Q: The target is a retrotransposon gag domain-containing protein from Ficus carica: MDPVRVEEDRDAVTSFYESFPLVFDSTRRTVSLAAWLYDMELIFRTSHIQARLQVSLASRCLRADARLWWMTLGEQAMPERTWGHFRSLVIGRYGPIPAEGADAPPRDPEIYQDMHP

The starting design is a 79-residue minibinder: NELQERLEELKEKLEELKEEAKSEAPEKILIDLNKLYNEFDELVDEGLTEGLEEFEEQLDDFHDEVMEAAKEAKAKENQ

This is the structural model for those sequences.
């Protein structure tokens, strides 16, 4: 890892956690999968999280069956750990979500925030 | 074996972080904990199976503990 990337990663990780990311517990689902994915994407955009960090940071916020599932699936997902691929796998396992249906809610952060305090 | 020895090193690092958390800012602890997660992910990718679920749970429990401390520290700053 070159030194410039190490400094950038430290700043990104700090910003990620200062946003108090939501946790997705696949058993309890007190935060829905849709709300959790929205929260991750909002933080990635507003805190400027580099693409190469997005999947690893989000995976740290999985709990219960989802956490173990992702960790044991890692070799299958290794070649391309893009957010799009991760999102697709999570939705396929623990979805569906409204965003893939005809009545998917808009990606307005204020709307999601009001729905899930 | 080599994977198990590396896992034991991570366990020692986690215990050190738990001690540091008693006096260090939660932000610093979270940065170091993220490094531990990265190292653990590498072990799992290399084929670690024994102790995987137990250590993952220890990491996640501590992660949640530190996040609660960070929230409390933030709330006090806003008083």
């Amino acid at each position: 890892m070159d030194p410039v990337r190490v400094e950038e990663d430290r700043d990104a990780v700090t910003s990620f956690y200062e946003s108090f990311p939501l946790v997705f517990d696949s058993t309890r689902r007190t935060v829905s999968l849709a709300a959790w994915l929205y929260d991750m994407e909002l933080i990635f955009r507003t805190s400027h999280i580099q693409a190469r960090l997005q999947v690893s940071l989000a995976s740290r916020c999985l709990r219960a069956d989802a956490r173990l599932w992702w960790m044991t699936l890692g070799e299958q997902a290794m070649p391309e750990r893009t957010w799009g691929h991760f999102r697709s796998l999570v939705i396929g396992r623990y979805g569906p979500i409204p965003a893939e249906g005809a009545d998917a809610p808009p990606r307005d952060p204020e709307i999601y925030q009001d729905m899930h305090p | 074996n080599e994977l198990q020895e590396r896992l034991e090193e991570l366990k020692e690092k986690l215990e050190e972080l738990k001690e540091e958390a008693k006096s260090e800012a939660p932000e610093k602890i979270l940065i170091d904990l993220n490094k531990l997660y990265n190292e653990f992910d590498e072990l799992v990718d290399e084929g670690l199976t024994e102790g995987l679920e137990e250590f993952e749970e220890q990491l996640d429990d501590f992660h949640d503990e530190v996040m609660e401390a960070a929230k409390e520290a933030k709330a006090k700053e806003n008083q």

Where do they meet?

A: Binder helices 2 and 3 face a site that mixes the target's arginines R10, R60, R63, R67 and R81 with its more hydrophobic V13, Y17, F20, L68 and M71. All structures and outcomes here are predictions, with no measurements behind them.

Q: Binder E27, on helix 2, sits near the target's E18, also negative. Were the binder to carry E27Q, how would it fare?

A: Likely far worse than the parent, the best design so far. No reliable pose emerges. Removing a repulsion might be expected to help, so the contacts don't explain this.

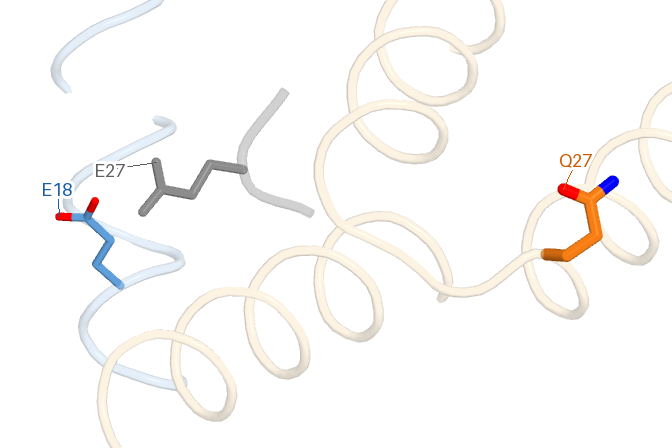
E27Q overlaid on the parent's pose near target E18, with the old side chain gray, the new one orange and target residues blue. In every panel, a dashed line is a polar contact in that particular model; some don't hold up in repeat predictions, and the text doesn't count them.

Q: Binder N34 rests on target V13, and binder A70 grazes target F20. Your verdict on N34V+A70R: tighter, looser or the same?

A: Much looser, by prediction. The binder cannot be placed with confidence, and this trial doesn't separate the two replacements.

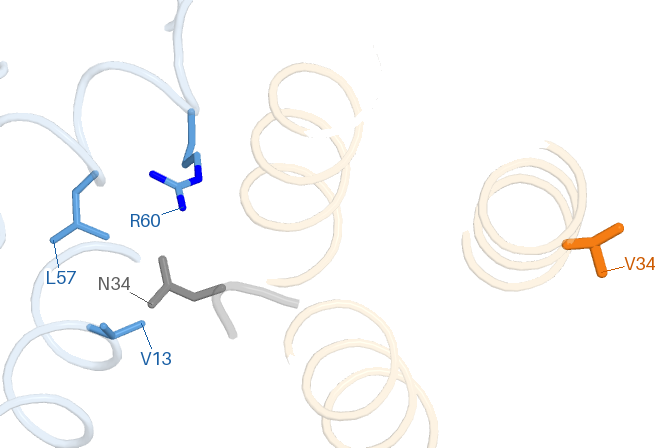
N34V overlaid on the parent's pose, with target V13, L57 and R60.

Q: Binder I31, on helix 2, lies against target R10. Does I31V enhance binding?

A: Yes, predicted binding improves, and this becomes the parent. Valine keeps R10 and also meets target V13 and T14. Being one carbon smaller, it may let the helix settle closer.

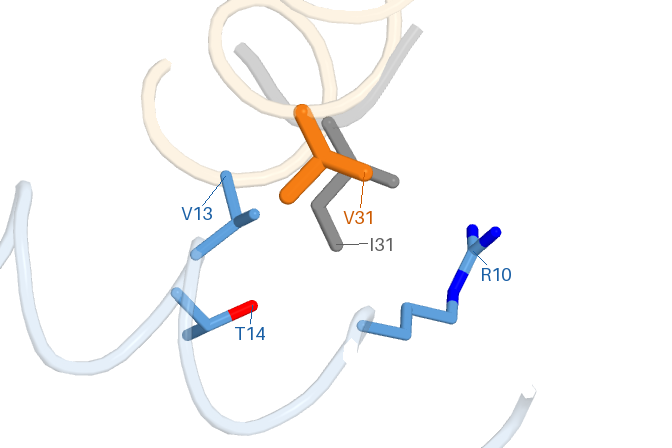
I31V with target R10, V13 and T14.

Q: Binder E56, on helix 3, leans on target R67. How does E56S stack up against the parent?

A: Far ahead in the predictions, so it is carried forward with I31V. Serine only brushes target R67 and M71. A short side chain may relieve crowding, though the contacts alone don't explain so large a gain.

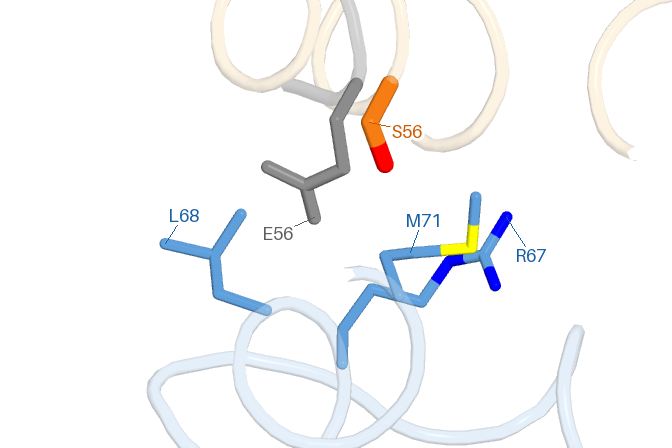
E56S with target R67, L68 and M71.

Q: Binder A70, on helix 3, only skims target F20. Should I prioritize A70V?

A: No, predicted binding falls sharply, leaving no dependable pose. Branched valine may not fit here, and it is less suited to a helix than alanine.

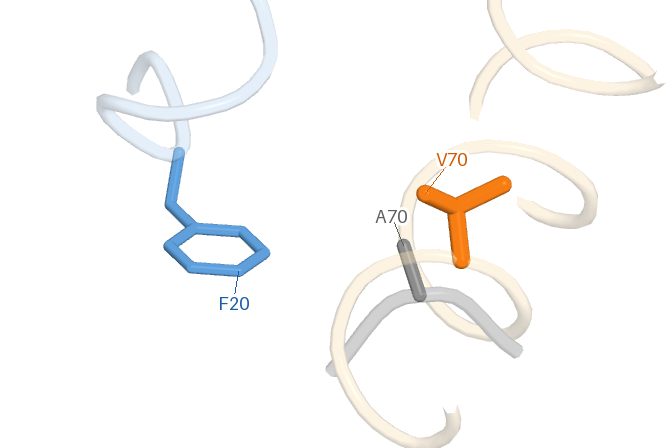
A70V overlaid on the parent's pose beside target F20.

Q: Binder Y37, on helix 2, lies against target R60. Would Y37H be preferred over the parent?

A: No, the parent is predicted to bind better. Histidine keeps R60 and hydrogen-bonds to target R67, but binder H63 loses its hydrogen bonds to target Y17 and R63. The smaller ring may shift how the binder sits.

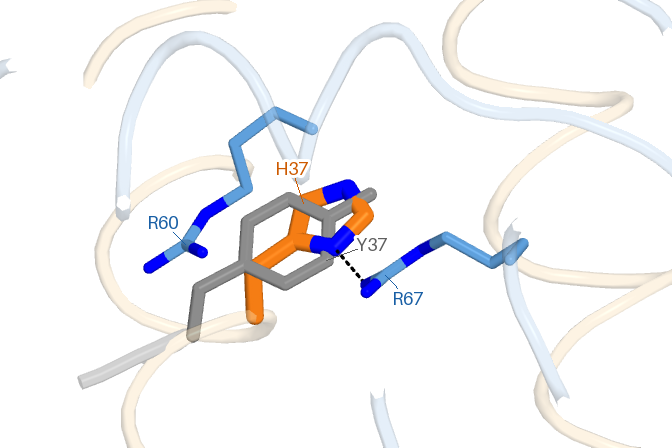
Y37H with target R60 and R67.

Q: In this parent, binder N34 touches target V13 and hydrogen-bonds to target R60. How would a binder carrying N34D fare?

A: Likely on par with the parent, which stays. Aspartate keeps V13 and forms a salt bridge with R60, while binder L52 settles against target T72. The cost of pulling water off the new charge may offset the bridge.

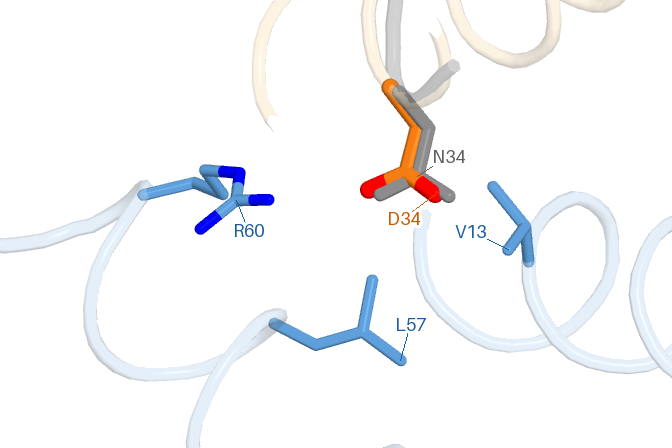
N34D with target V13, L57 and R60.

Q: Binder Y37 contacts target R60, and binder D60 forms salt bridges with target R63 and R67. Is Y37I+D60A tighter, looser or the same?

A: Much looser in the predictions, with no trustworthy pose. Losing the ring, the charge or both could be responsible.

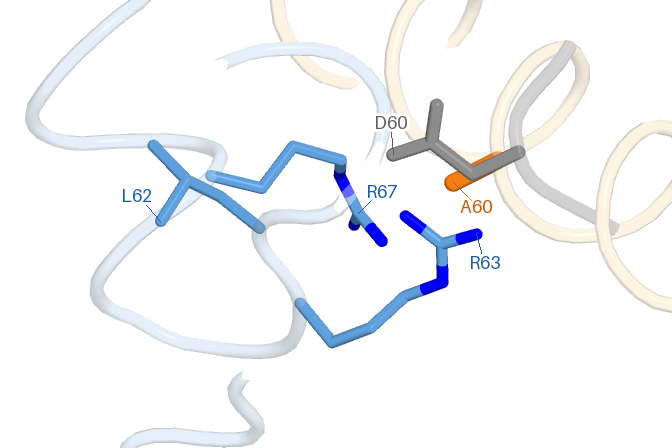
D60A with target L62, R63 and R67.

Q: Binder D41, on helix 2, makes a salt bridge with target R60. Does D41E enhance binding?

A: No, computed binding is about the same, so D41 stays. Glutamate keeps the bridge and reaches target M71, suggesting that either acid's length will serve.

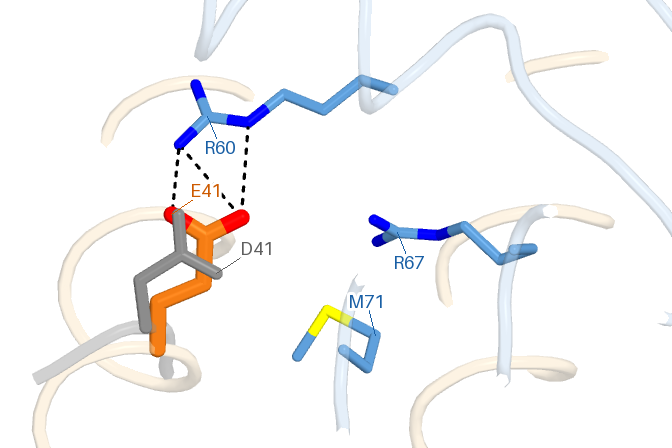
D41E with target R60, R67 and M71.

Q: Binder L52, on helix 3, lightly touches target M71 and T72. How does L52A compare with the parent?

A: Roughly level as modelled, and it isn't kept. Alanine just grazes M71, so leucine's extra bulk probably contributes little.

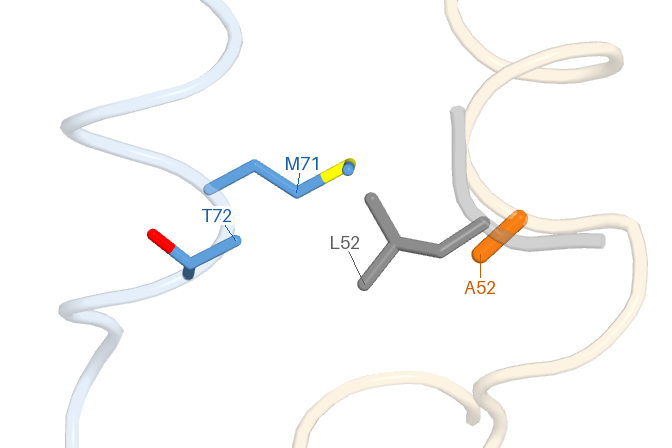
L52A with target M71 and T72.

Q: Binder H63, on helix 3, rests on target Y17 and hydrogen-bonds to both it and target R63. Should I prioritize H63V?

A: There's no particular reason to, as expected binding hardly changes and the parent stands. Valine loses the hydrogen bonds but still contacts Y17, and binder E27 now meets target T14. Covering Y17 may matter more than bonding to it.

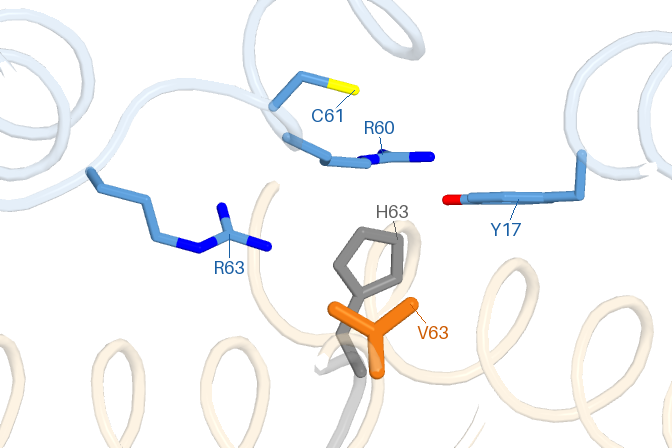
H63V with target Y17, R60, C61 and R63.

Q: Back at binder L52, with its faint contact to target M71 and T72, would L52H be preferred?

A: No, the parent is predicted to bind far better, and the variant has no convincing pose. Since alanine is tolerated, the trouble is probably histidine's rigid, polar ring rather than the loss of leucine.

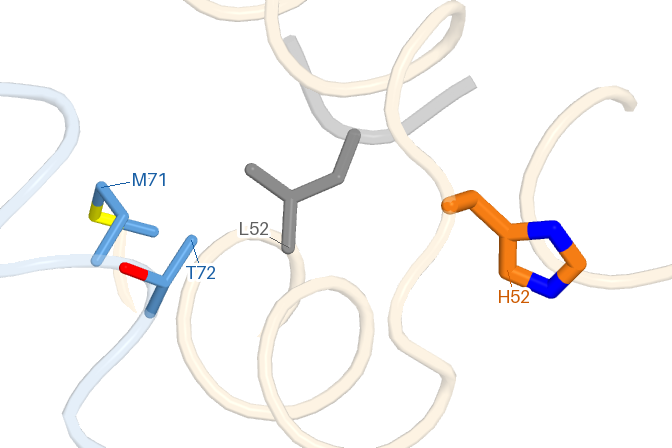
L52H overlaid on the parent's pose, with target M71 and T72.

Q: Were the binder to carry Y37Q, replacing the ring that lies on target R60, how would it fare?

A: Likely far worse than the parent, with its placement uncertain. Flexible glutamine presumably cannot supply the broad, flat face that an aromatic ring offers arginine.

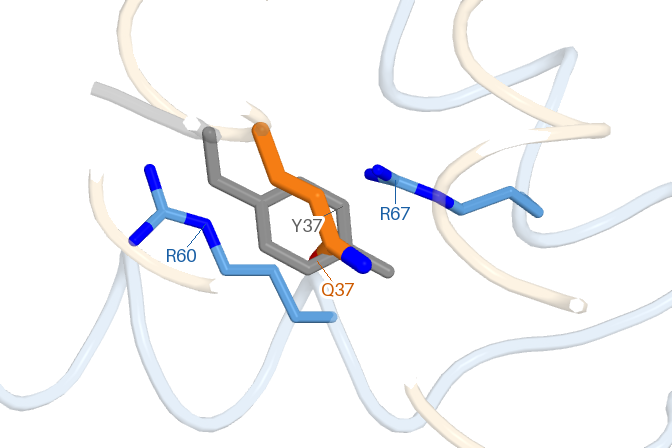
Y37Q overlaid on the parent's pose, with target R60 and R67.

Q: Binder Y37 meets target R60, while binder D45, further along helix 2, scarcely reaches target R81 in this parent. What's the verdict on Y37F+D45G?

A: Looser, by prediction. Phenylalanine contacts target R60 and R67, binder H63 gains contact with R60, and glycine holds nothing steadily. The missing hydroxyl or a helix loosened by glycine could be the cost.

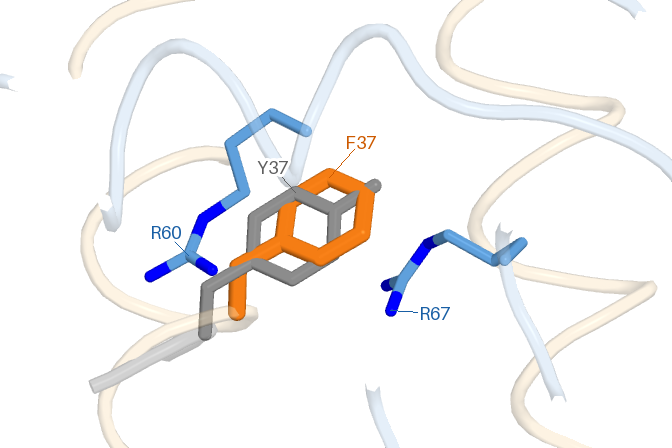
Y37F, from Y37F+D45G, with target R60 and R67.

Q: Binder E53, on helix 3, sits against target L68. Does changing it along with that same tyrosine, as Y37F+E53D, enhance binding?

A: No, it reduces predicted binding. Aspartate keeps L68, phenylalanine again meets target R60 and R67, and binder H63 again gains R60. The shared Y37F hints that the hydroxyl matters, but neither trial isolates it.

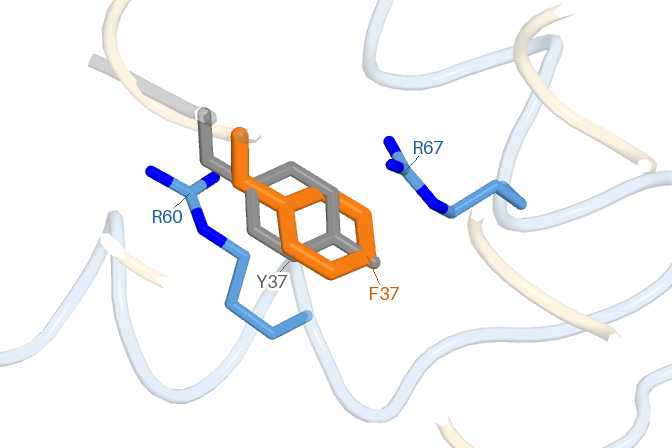
Y37F, from Y37F+E53D, with target R60 and R67.

Q: On helix 2, binder L30 touches target Y17, and binder N38 hydrogen-bonds to target R60. How does L30F+N38E stack up?

A: Roughly level in the predictions, so the parent remains. Phenylalanine spans target Y17 and E18, but glutamate only brushes R60, and binder H63 loses its hydrogen bond to Y17. Gains and losses may cancel.

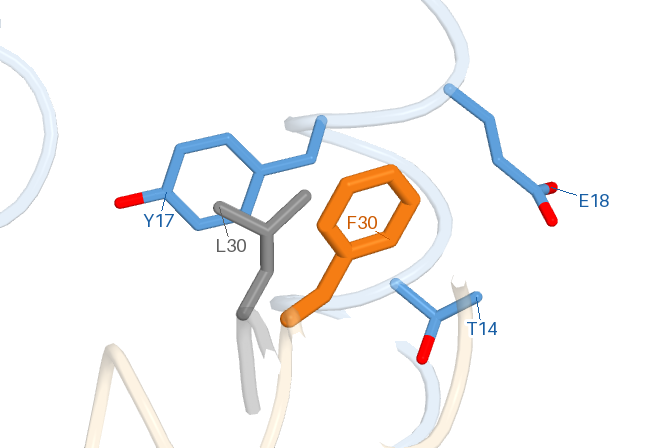
L30F with target T14, Y17 and E18.

Q: Binder D41 pairs with target R60, and binder D60 with target R63 and R67. Should I prioritize D41G+D60L?

A: No, expected binding drops steeply, and no credible pose remains. Stripping two acids from an arginine-rich site is a plausible cause, though their shares can't be separated.

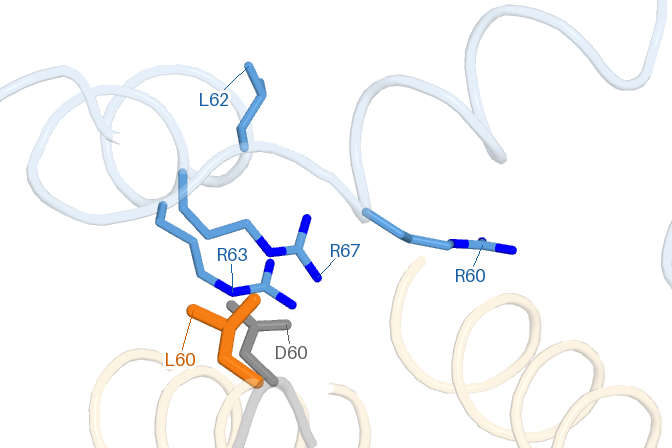
D60L overlaid on the parent's pose, with target R60, L62, R63 and R67.

Q: Two helix 2 residues face like charges: binder E27 near target E18, and binder K35 near target R10. Would E27I+K35E be preferred over the parent?

A: Yes, it is predicted to bind better and becomes the parent. Isoleucine nestles against target T14, Y17 and E18, and glutamate forms a salt bridge with R10. Binder D32 also pairs with R10 and binder Y37 gains target R67, although binder K28 now sits near R10's positive charge. Added packing and better charge matching may both help, but neither replacement can be credited alone. E27Q suggests that merely neutralizing position 27 is not enough.

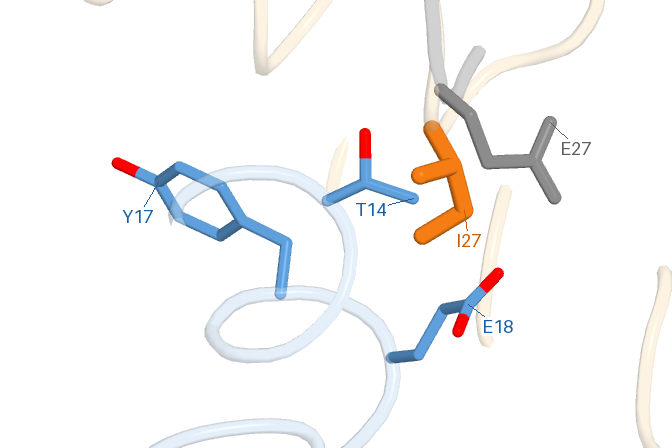
E27I with target T14, Y17 and E18.

Q: Which design comes out best overall?

A: The one carrying E27I+I31V+K35E+E56S, which has a confidently modelled interface and is predicted to bind far better than the start: NELQERLEELKEKLEELKEEAKSEAPIKILVDLNELYNEFDELVDEGLTEGLEEFSEQLDDFHDEVMEAAKEAKAKENQ

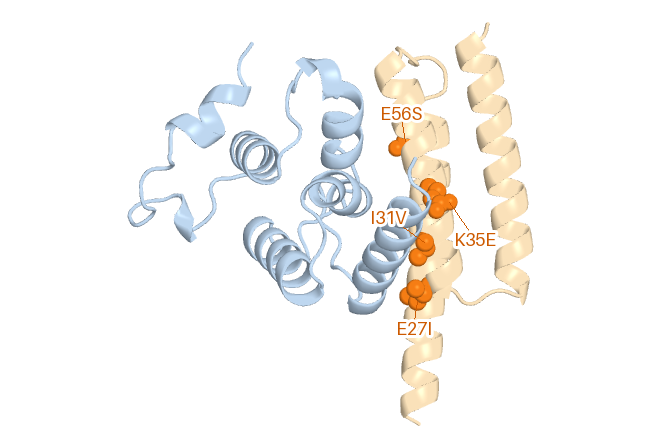
The final complex, with the target pale blue, the binder pale orange and side chains that differ from the start as orange spheres.

Q: What does this target want from a binder?

A: The predictions favor acids facing its arginines: binder D32 and E35 at target R10, D41 at R60, D60 at R63 and R67, and D64 at R63. More acid isn't always better, since it brings no gain at binder position 34, and small serine far outperforms glutamate at 56.

They also favor nonpolar contact from binder I27, L30, V31 and M67 across target V13, T14, Y17 and F20, with valine preferred to isoleucine at 31. Binder F40 and V44 cover target M71, though no trial tests them. Tyrosine is the choice at binder position 37, against target R60 and R67, as every variant replacing it falls behind.

The binder tolerates D41E, L52A and H63V. The predictions argue against glutamine at 27, histidine at 52, enlarging A70, and combinations that remove D60.